# An antibody Fv against an Acinetobacter N-acetyltransferase

The binder covered a patch of strands and connecting loops on an Acinetobacter N-acetyltransferase, a surface mixing charged side chains with a tyrosine and small nonpolar residues. All structures and binding changes described here were computed, not measured.

Target sequence: MKEKSMEVQHYENDQRGAFIIPENGERLGELTYVWQGEDKFAIDHTWVSPAARGRGVARELLDAAVAYAREKQVKIIPVCSYVATMFQREKSFADVAV

Starting design: VH: QVQLQESGPGLVAPSQSLSITCTVSGFSLTSYGVNWVRQPPGKGLEWLGMINANGNTYYNSALKSRLSISKDNSKSQVFLKMNSLHTDDTARYYCARFNTVAIDYWGQGTTVTVSS VL: DIVLTQSPASLSASVGETVTITCRASGNIHINLAWYQQKQGKSPQLLVYYAFMLADGVPSRFSGSGSGTQYSLKINSLQPDDFGSYYCQHTNYPSTFGGGTKLEIK

Predicted complex (target, then binder):
């Protein structure tokens, strides 16, 4: 396994959550979601700082959310356009896509 | 053990400049951003600006022409300078640590009175 | 810059009551919102971050909610220690604070 370059932090309560990647005391990127019942959550926002473009931040956030969904055995509703596009492009997400 | 301590001039005449030093301990300025916030007597909080861990600055757009924030990482100090003071700049001035999601520690604040 | 409008500006309530304070943003802030409590003569203290997460040591009778442009802080079963001023803050930069809500004992 190669050295990880980004730490992903996860915050949630029983209704919603967020994944963030911090750098230099700021958020480099964030992905937010809302639980819809117990069996799925809707990703409604993915954002990457302009300074971090081209560094794979949005993908790292998506991969963290997908890993979480797999662990919880739940599905993801791709409300935000980035996630919707990625779910359409990559069949590897089919097990978590709504 | 995280602490922030503001030190300022107390009383300043109008049209002069304000300089306040925030001395921090229990954390590194290379890991956390620091905000400046003021509160006029009996009024609410007003965000002034922020310097992040790598030295980039952000300012309240209404005040930005008069503000400068800098820091010295080796001395654990953050500096606020405000030019062309008015009596409306009378306030308690705080420095406060940003932990990437919110301000989690505040200094006690220092009162600056702008008066003839 | 984002403008945050808090309401009400002041509120009187009795111990044991439940109150709700609102914060409306001029544009979508995507849950990048914090709530602070300031007691008379003291520095502000963090209550809620990311619109819904309680800070360490904050009693569970406090809760935050909202999304988009509309956010709320709810305080259940008011205690004497809860009276003071409350501020919302947009936690991206450039940042802003709401105008505040003063919560007074009735």

Binder residues are labelled heavy or light, and all others belong to the target. Numbering runs sequentially along each chain, without an antibody scheme. Each candidate was made from, and compared with, the best design so far, called the working design.

## CDR-L2 and CDR-H2

The first candidate changed light Phe52, which lay against Glu12, Asn13, Arg16 and Gly17, to Arg. This was predicted to weaken binding sharply. No reliable pose emerged, so the cause was uncertain, but losing the ring and placing a positive charge near Arg16 could both have hurt.

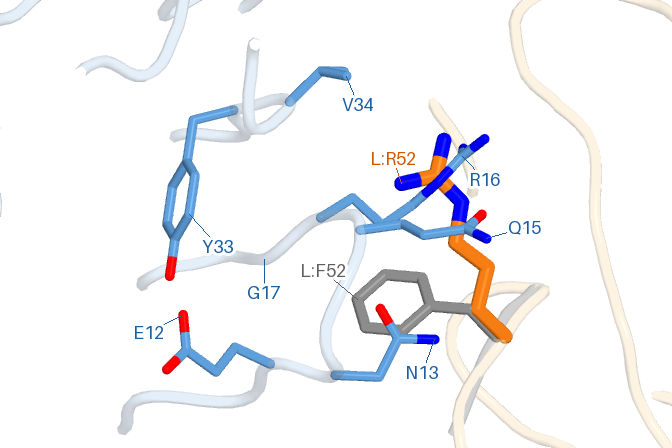
Light Phe52 to Arg, laid onto the earlier pose near Glu12, Asn13, Arg16 and Gly17, with the old side chain gray, the new one orange and target residues blue. Only one of the repeated predictions is pictured each time, with dashes for its possible hydrogen bonds; the text counts only contacts that most of the models share.

The next combined light Phe52 to Tyr with heavy Asn52 to Lys, replacing an amide hydrogen-bonded to Glu26. The pair was computed to be unfavorable. The lysine formed a salt bridge with Glu26, while the tyrosine hydrogen-bonded to Arg16 but left the ring's other partners. The new polar contacts apparently did not repay the lost packing.

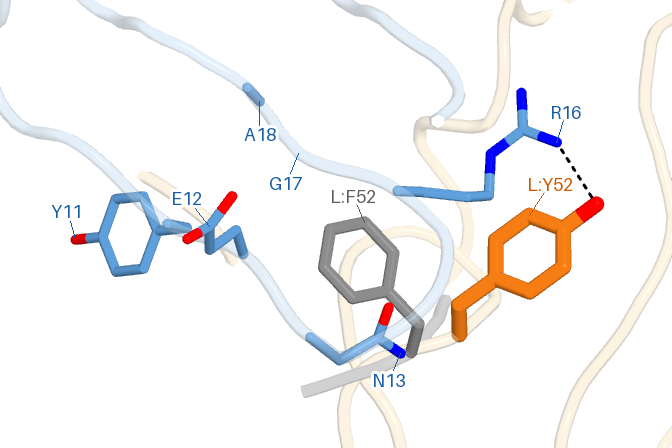
Light Phe52 to Tyr, with Glu12, Asn13, Arg16 and Gly17.

Heavy Tyr58 to Gly removed a side chain that touched and hydrogen-bonded to Glu26. By the model, this candidate was far less likely to bind. Glycine made no stable contact, and light Thr91 lost its backbone hydrogen bond to Arg27, suggesting that the ring also supported its surroundings.

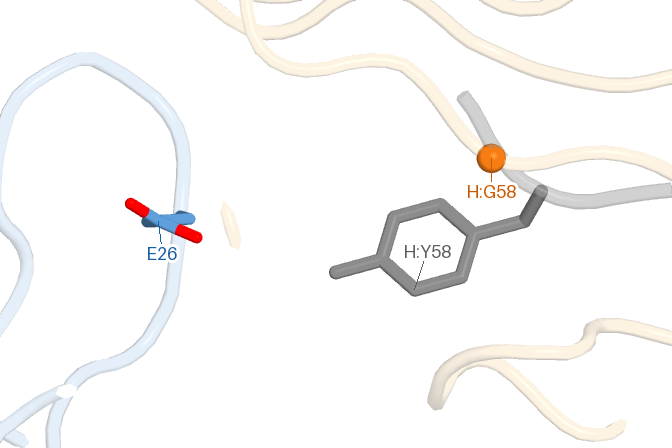
Heavy Tyr58 to Gly, with Glu26.

## CDR-H3, CDR-L1 and neighboring loops

Heavy Asn99, which had no consistent target contact, was changed to Asp. The mutation was predicted to improve binding and entered the working design. The aspartate only grazed Gly25, but heavy Ser31 and heavy Thr100 both gained backbone-to-backbone hydrogen bonds with that glycine, so the benefit was probably indirect. Heavy Ala53 lost its backbone bond to Asn24, and heavy Tyr58 left Glu26, implying that this tyrosine's direct contact was dispensable.

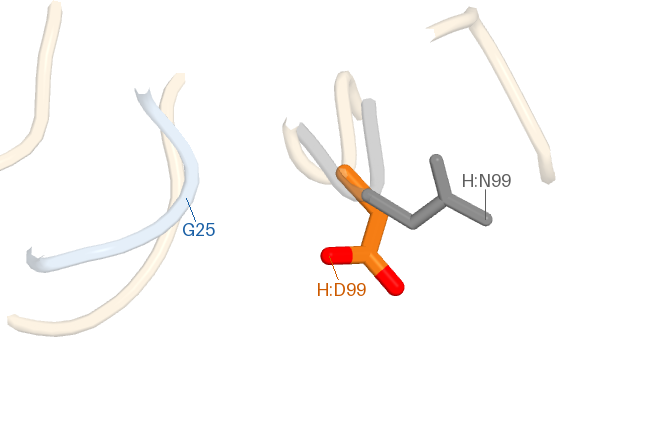
Heavy Asn99 to Asp, with Gly25.

Light Ile31 to Leu came with light Asn32 to His. The isoleucine had rested on Thr32, and the asparagine had hydrogen-bonded to Arg27 and Glu30. Together they were predicted to strengthen binding, and both were kept. Leucine reached Arg16 as well as Thr32, while histidine retained both hydrogen bonds and packed against both partners. The broader contact may have explained the gain, though neither mutation was tried alone.

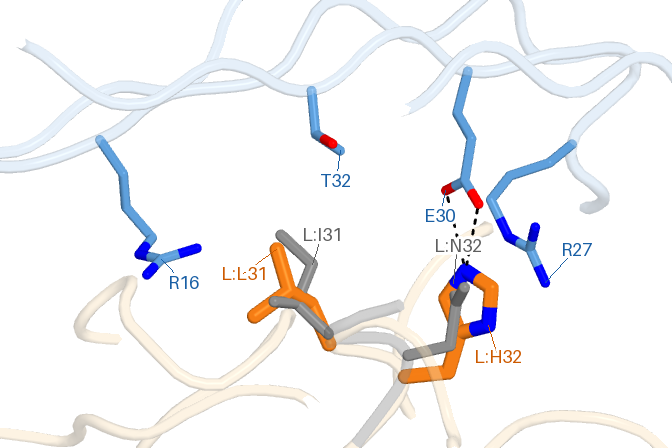
Light Asn32 to His and light Ile31 to Leu, with Arg16, Arg27, Glu30 and Thr32.

Another candidate paired heavy Ala53 to Glu, where the alanine touched Asn24, with heavy Asp99 to Leu at the edge of Gly25. The combination was predicted to be deleterious. Glutamate hydrogen-bonded to the backbone of Asn24 and Gly25, and heavy Tyr58 returned to Glu26, but leucine found no partner. Both backbone bonds to Gly25 gained with heavy Asp99 disappeared, consistent with the aspartate having positioned the loops.

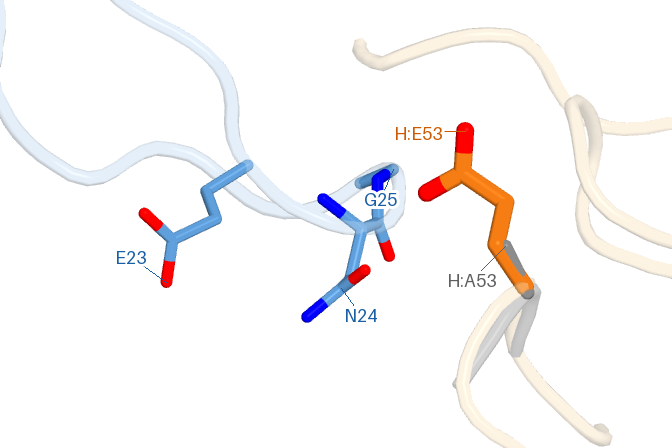
Heavy Ala53 to Glu, with the earlier binder laid onto the new pose beside Glu23, Asn24 and Gly25.

Heavy Thr100 to Asp and light Asn92 to Arg altered residues hydrogen-bonded to the Gly25 backbone and to Arg27, respectively. The model predicted greatly impaired binding. Although the aspartate formed a salt bridge with Arg27, the new arginine pressed a like charge against it, and the backbone bonds to Gly25 were lost. Either repulsion or loop displacement could have been responsible.

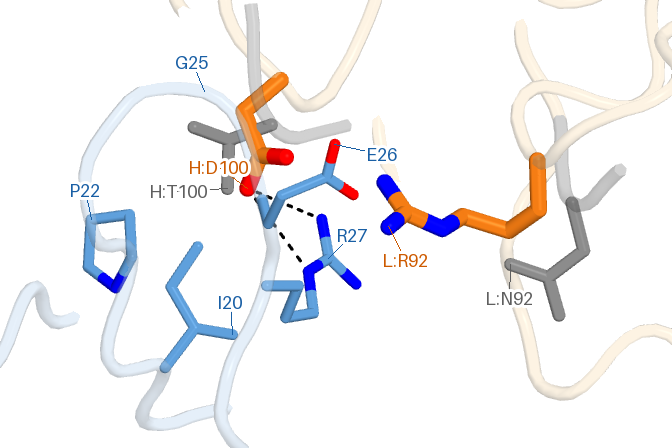
Heavy Thr100 to Asp and light Asn92 to Arg, with Gly25, Glu26 and Arg27.

## The strand face and its borders

Light Asn92 to Asp, again beside Arg27, was combined with light Tyr50 to Phe. The tyrosine had covered Ala18, Ile20 and Thr32 and hydrogen-bonded to Glu30. The result was predicted to be neutral, and neither mutation was adopted. Aspartate made a salt bridge with Arg27, while phenylalanine preserved the packing without the hydrogen bond. The hydroxyl seemed expendable, unless the salt bridge masked its loss.

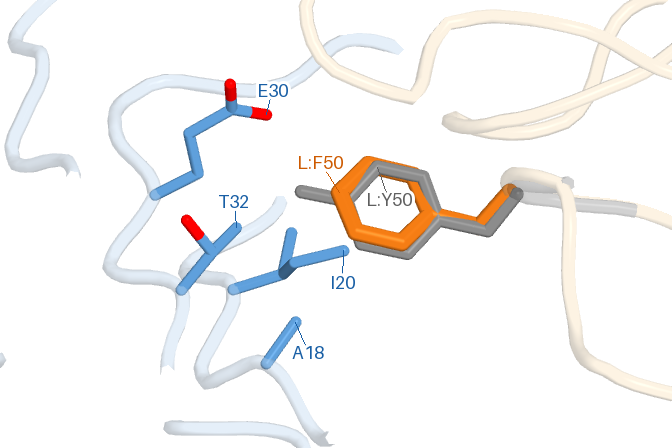
Light Tyr50 to Phe, with Ala18, Ile20, Glu30 and Thr32.

Heavy Gly33 to Val and heavy Val101 to Leu enlarged two residues, the first without a stable contact and the second only brushing Ile20. This candidate was computed to be favorable and became the working design. The new valine met Glu26 and the leucine met Tyr11, while light Tyr50 exchanged contact with Thr32 for Tyr11. Between them, the larger side chains probably filled spare room.

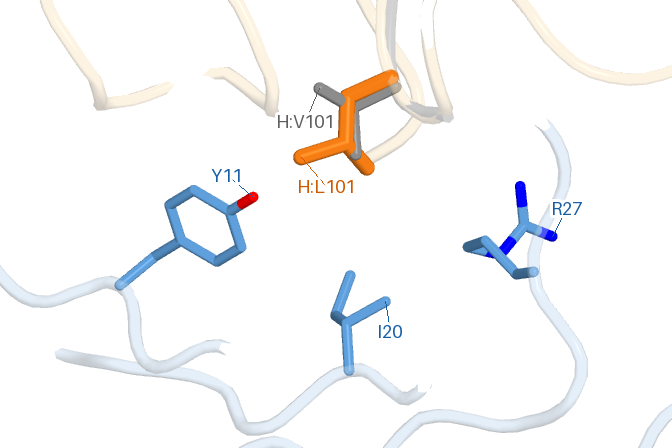
Heavy Val101 to Leu, with Tyr11, Ile20 and Arg27.

Light Tyr50 to Asn and light Phe52 to Val replaced two rings that together spanned Tyr11, Glu12, Asn13, Arg16, Gly17, Ala18 and Ile20. Binding was predicted to weaken. Asparagine scarcely reached Ala18 and Ile20 and made no bond to Glu30, and valine held only Asn13 and Arg16. The smaller side chains likely left too much of the strands uncovered.

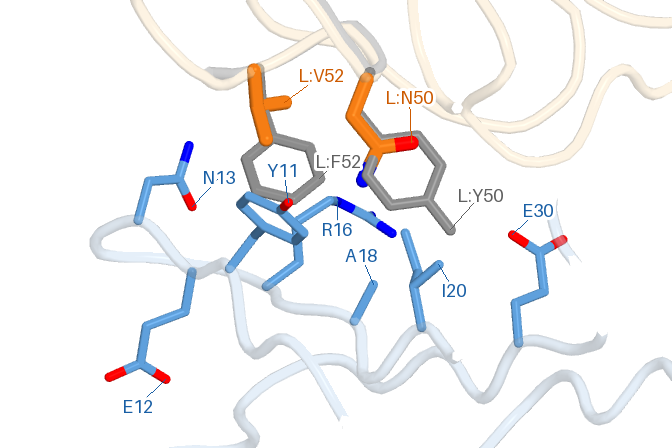
Light Phe52 to Val and light Tyr50 to Asn, with Tyr11, Asn13, Arg16, Ala18, Ile20 and Glu30.

Heavy Thr100 to Ser, at the backbone link to Gly25, accompanied light Leu31 to Gln, where the leucine touched Arg16 and Thr32. Predicted binding was essentially unchanged, so the working design stood. Serine kept the backbone bond and touched Glu26, while glutamine retained only Arg16. Both sites appeared to tolerate these uncharged polar replacements.

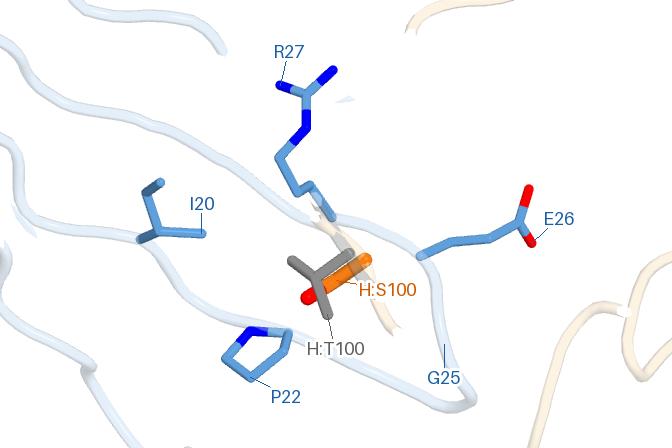
Heavy Thr100 to Ser, with Pro22, Gly25, Glu26 and Arg27.

## The light-chain rim

Light His30 to Gly and light Met53 to Gln changed residues lying against His45 and against Tyr11 and Glu12, respectively. By the model, the candidate was about as likely to bind, and it was set aside. Glycine left His45 and glutamine kept only Tyr11, but heavy Thr100 and heavy Leu101 gained contact with Arg27, perhaps compensating.

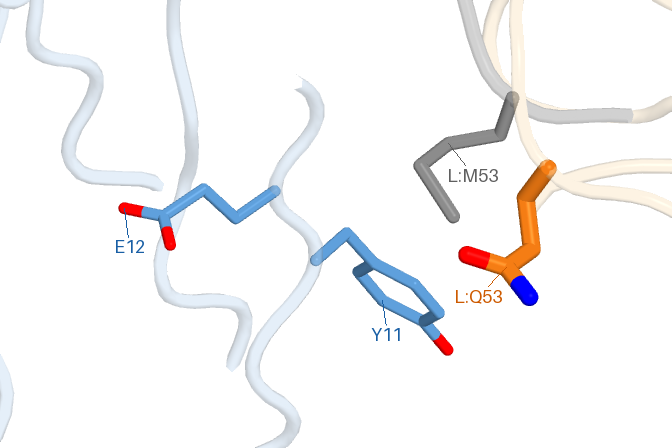
Light Met53 to Gln, with Tyr11 and Glu12.

Light His30 to Gly was then tried alone, again removing the side chain next to His45. It was predicted to be neutral and was not retained. Glycine had no lasting target contact, which suggested that touching His45 contributed little.

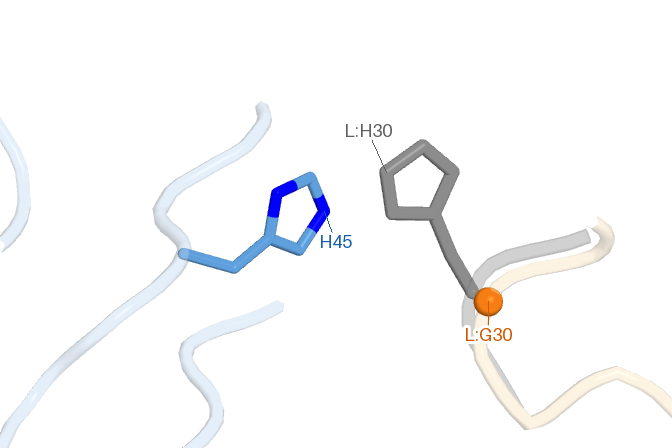
Light His30 to Gly, with His45.

## Around Gly25 and Arg16

Heavy Thr100 to Ile was paired with light Leu31 to Lys, revisiting the backbone partner of Gly25 and the leucine against Arg16 and Thr32. The pair was computed to be strongly unfavorable. Isoleucine kept the backbone bond and added packing on Pro22, Gly25 and Arg27, but lysine brought a positive charge close to Arg16. Light Tyr50 and light Phe52 both lost Tyr11. Repulsion was a plausible cause, though the isoleucine's bulk could not be excluded.

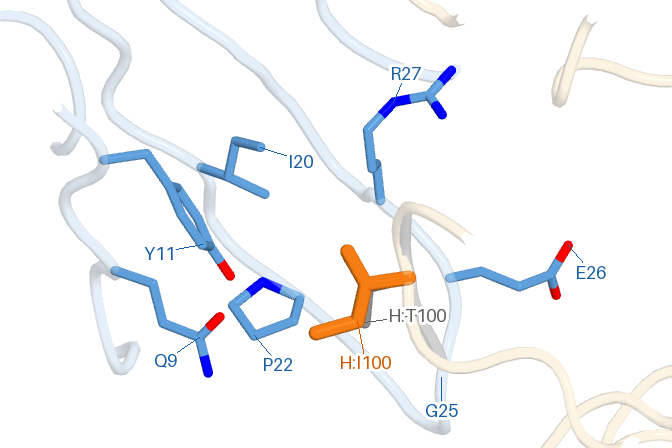
Heavy Thr100 to Ile, with Ile20, Pro22, Gly25 and Arg27.

Heavy Tyr32 to Arg changed a residue skimming Asn24 and Gly25, and heavy Asn52 to Thr changed one that touched and hydrogen-bonded to Glu26. Little difference in binding was predicted, and neither was carried forward. Arginine remained at the margin, and threonine still packed on Glu26, so the lost hydrogen bond was apparently not essential.

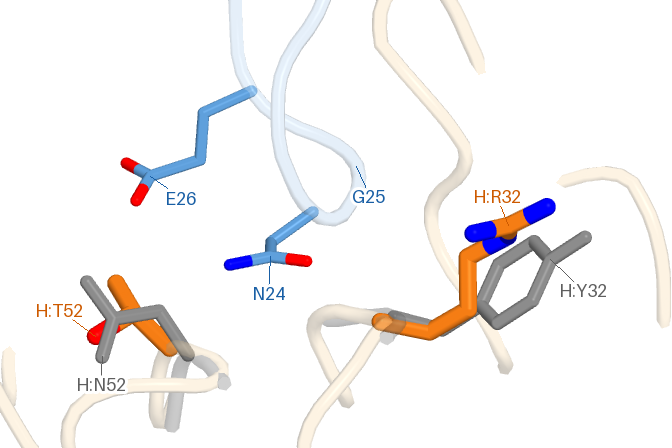
Heavy Asn52 to Thr and heavy Tyr32 to Arg, with Asn24, Gly25 and Glu26.

## The interface as a whole

The best design carried heavy Gly33 to Val, Asn99 to Asp and Val101 to Leu, plus light Ile31 to Leu and Asn32 to His. It had a confidently modelled interface and was predicted to bind far better than the starting design.

Final design: VH: QVQLQESGPGLVAPSQSLSITCTVSGFSLTSYVVNWVRQPPGKGLEWLGMINANGNTYYNSALKSRLSISKDNSKSQVFLKMNSLHTDDTARYYCARFDTLAIDYWGQGTTVTVSS VL: DIVLTQSPASLSASVGETVTITCRASGNIHLHLAWYQQKQGKSPQLLVYYAFMLADGVPSRFSGSGSGTQYSLKINSLQPDDFGSYYCQHTNYPSTFGGGTKLEIK

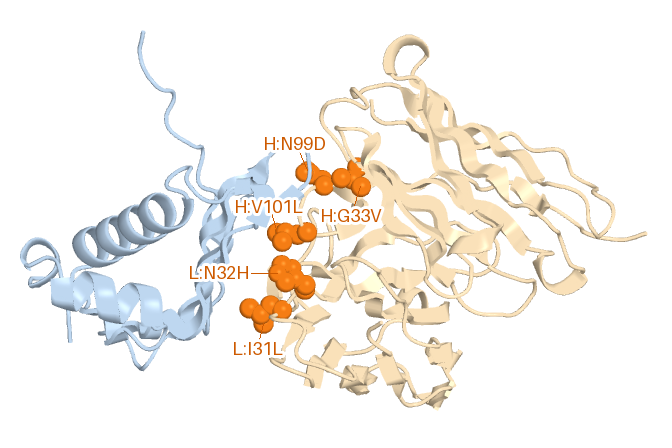
The final complex, with the target pale blue, the binder pale orange and side chains that differ from the start as orange spheres.

The predictions favored aromatic cover of the strands from Tyr11 to Ile20, supplied by Phe at light 52 and Tyr or Phe at light 50. They favored Asp at heavy 99, with backbone bonds to Gly25 and a small, uncharged Thr or Ser at heavy 100. Added packing was favored in pairs: heavy Val33 and Leu101 against Glu26 and Tyr11, and light Leu31 and His32 against Arg16, Thr32, Arg27 and Glu30. Light 30 and 53 and heavy 32 appeared more permissive.

The model disfavored shrinking the two CDR-L2 rings together or reducing heavy Tyr58 to Gly. No candidate with a new salt bridge came out ahead. The clearest pattern to avoid was positive charge near Arg16 or Arg27: every candidate with a new Arg or Lys at light 31, 52 or 92 was predicted to bind much more weakly.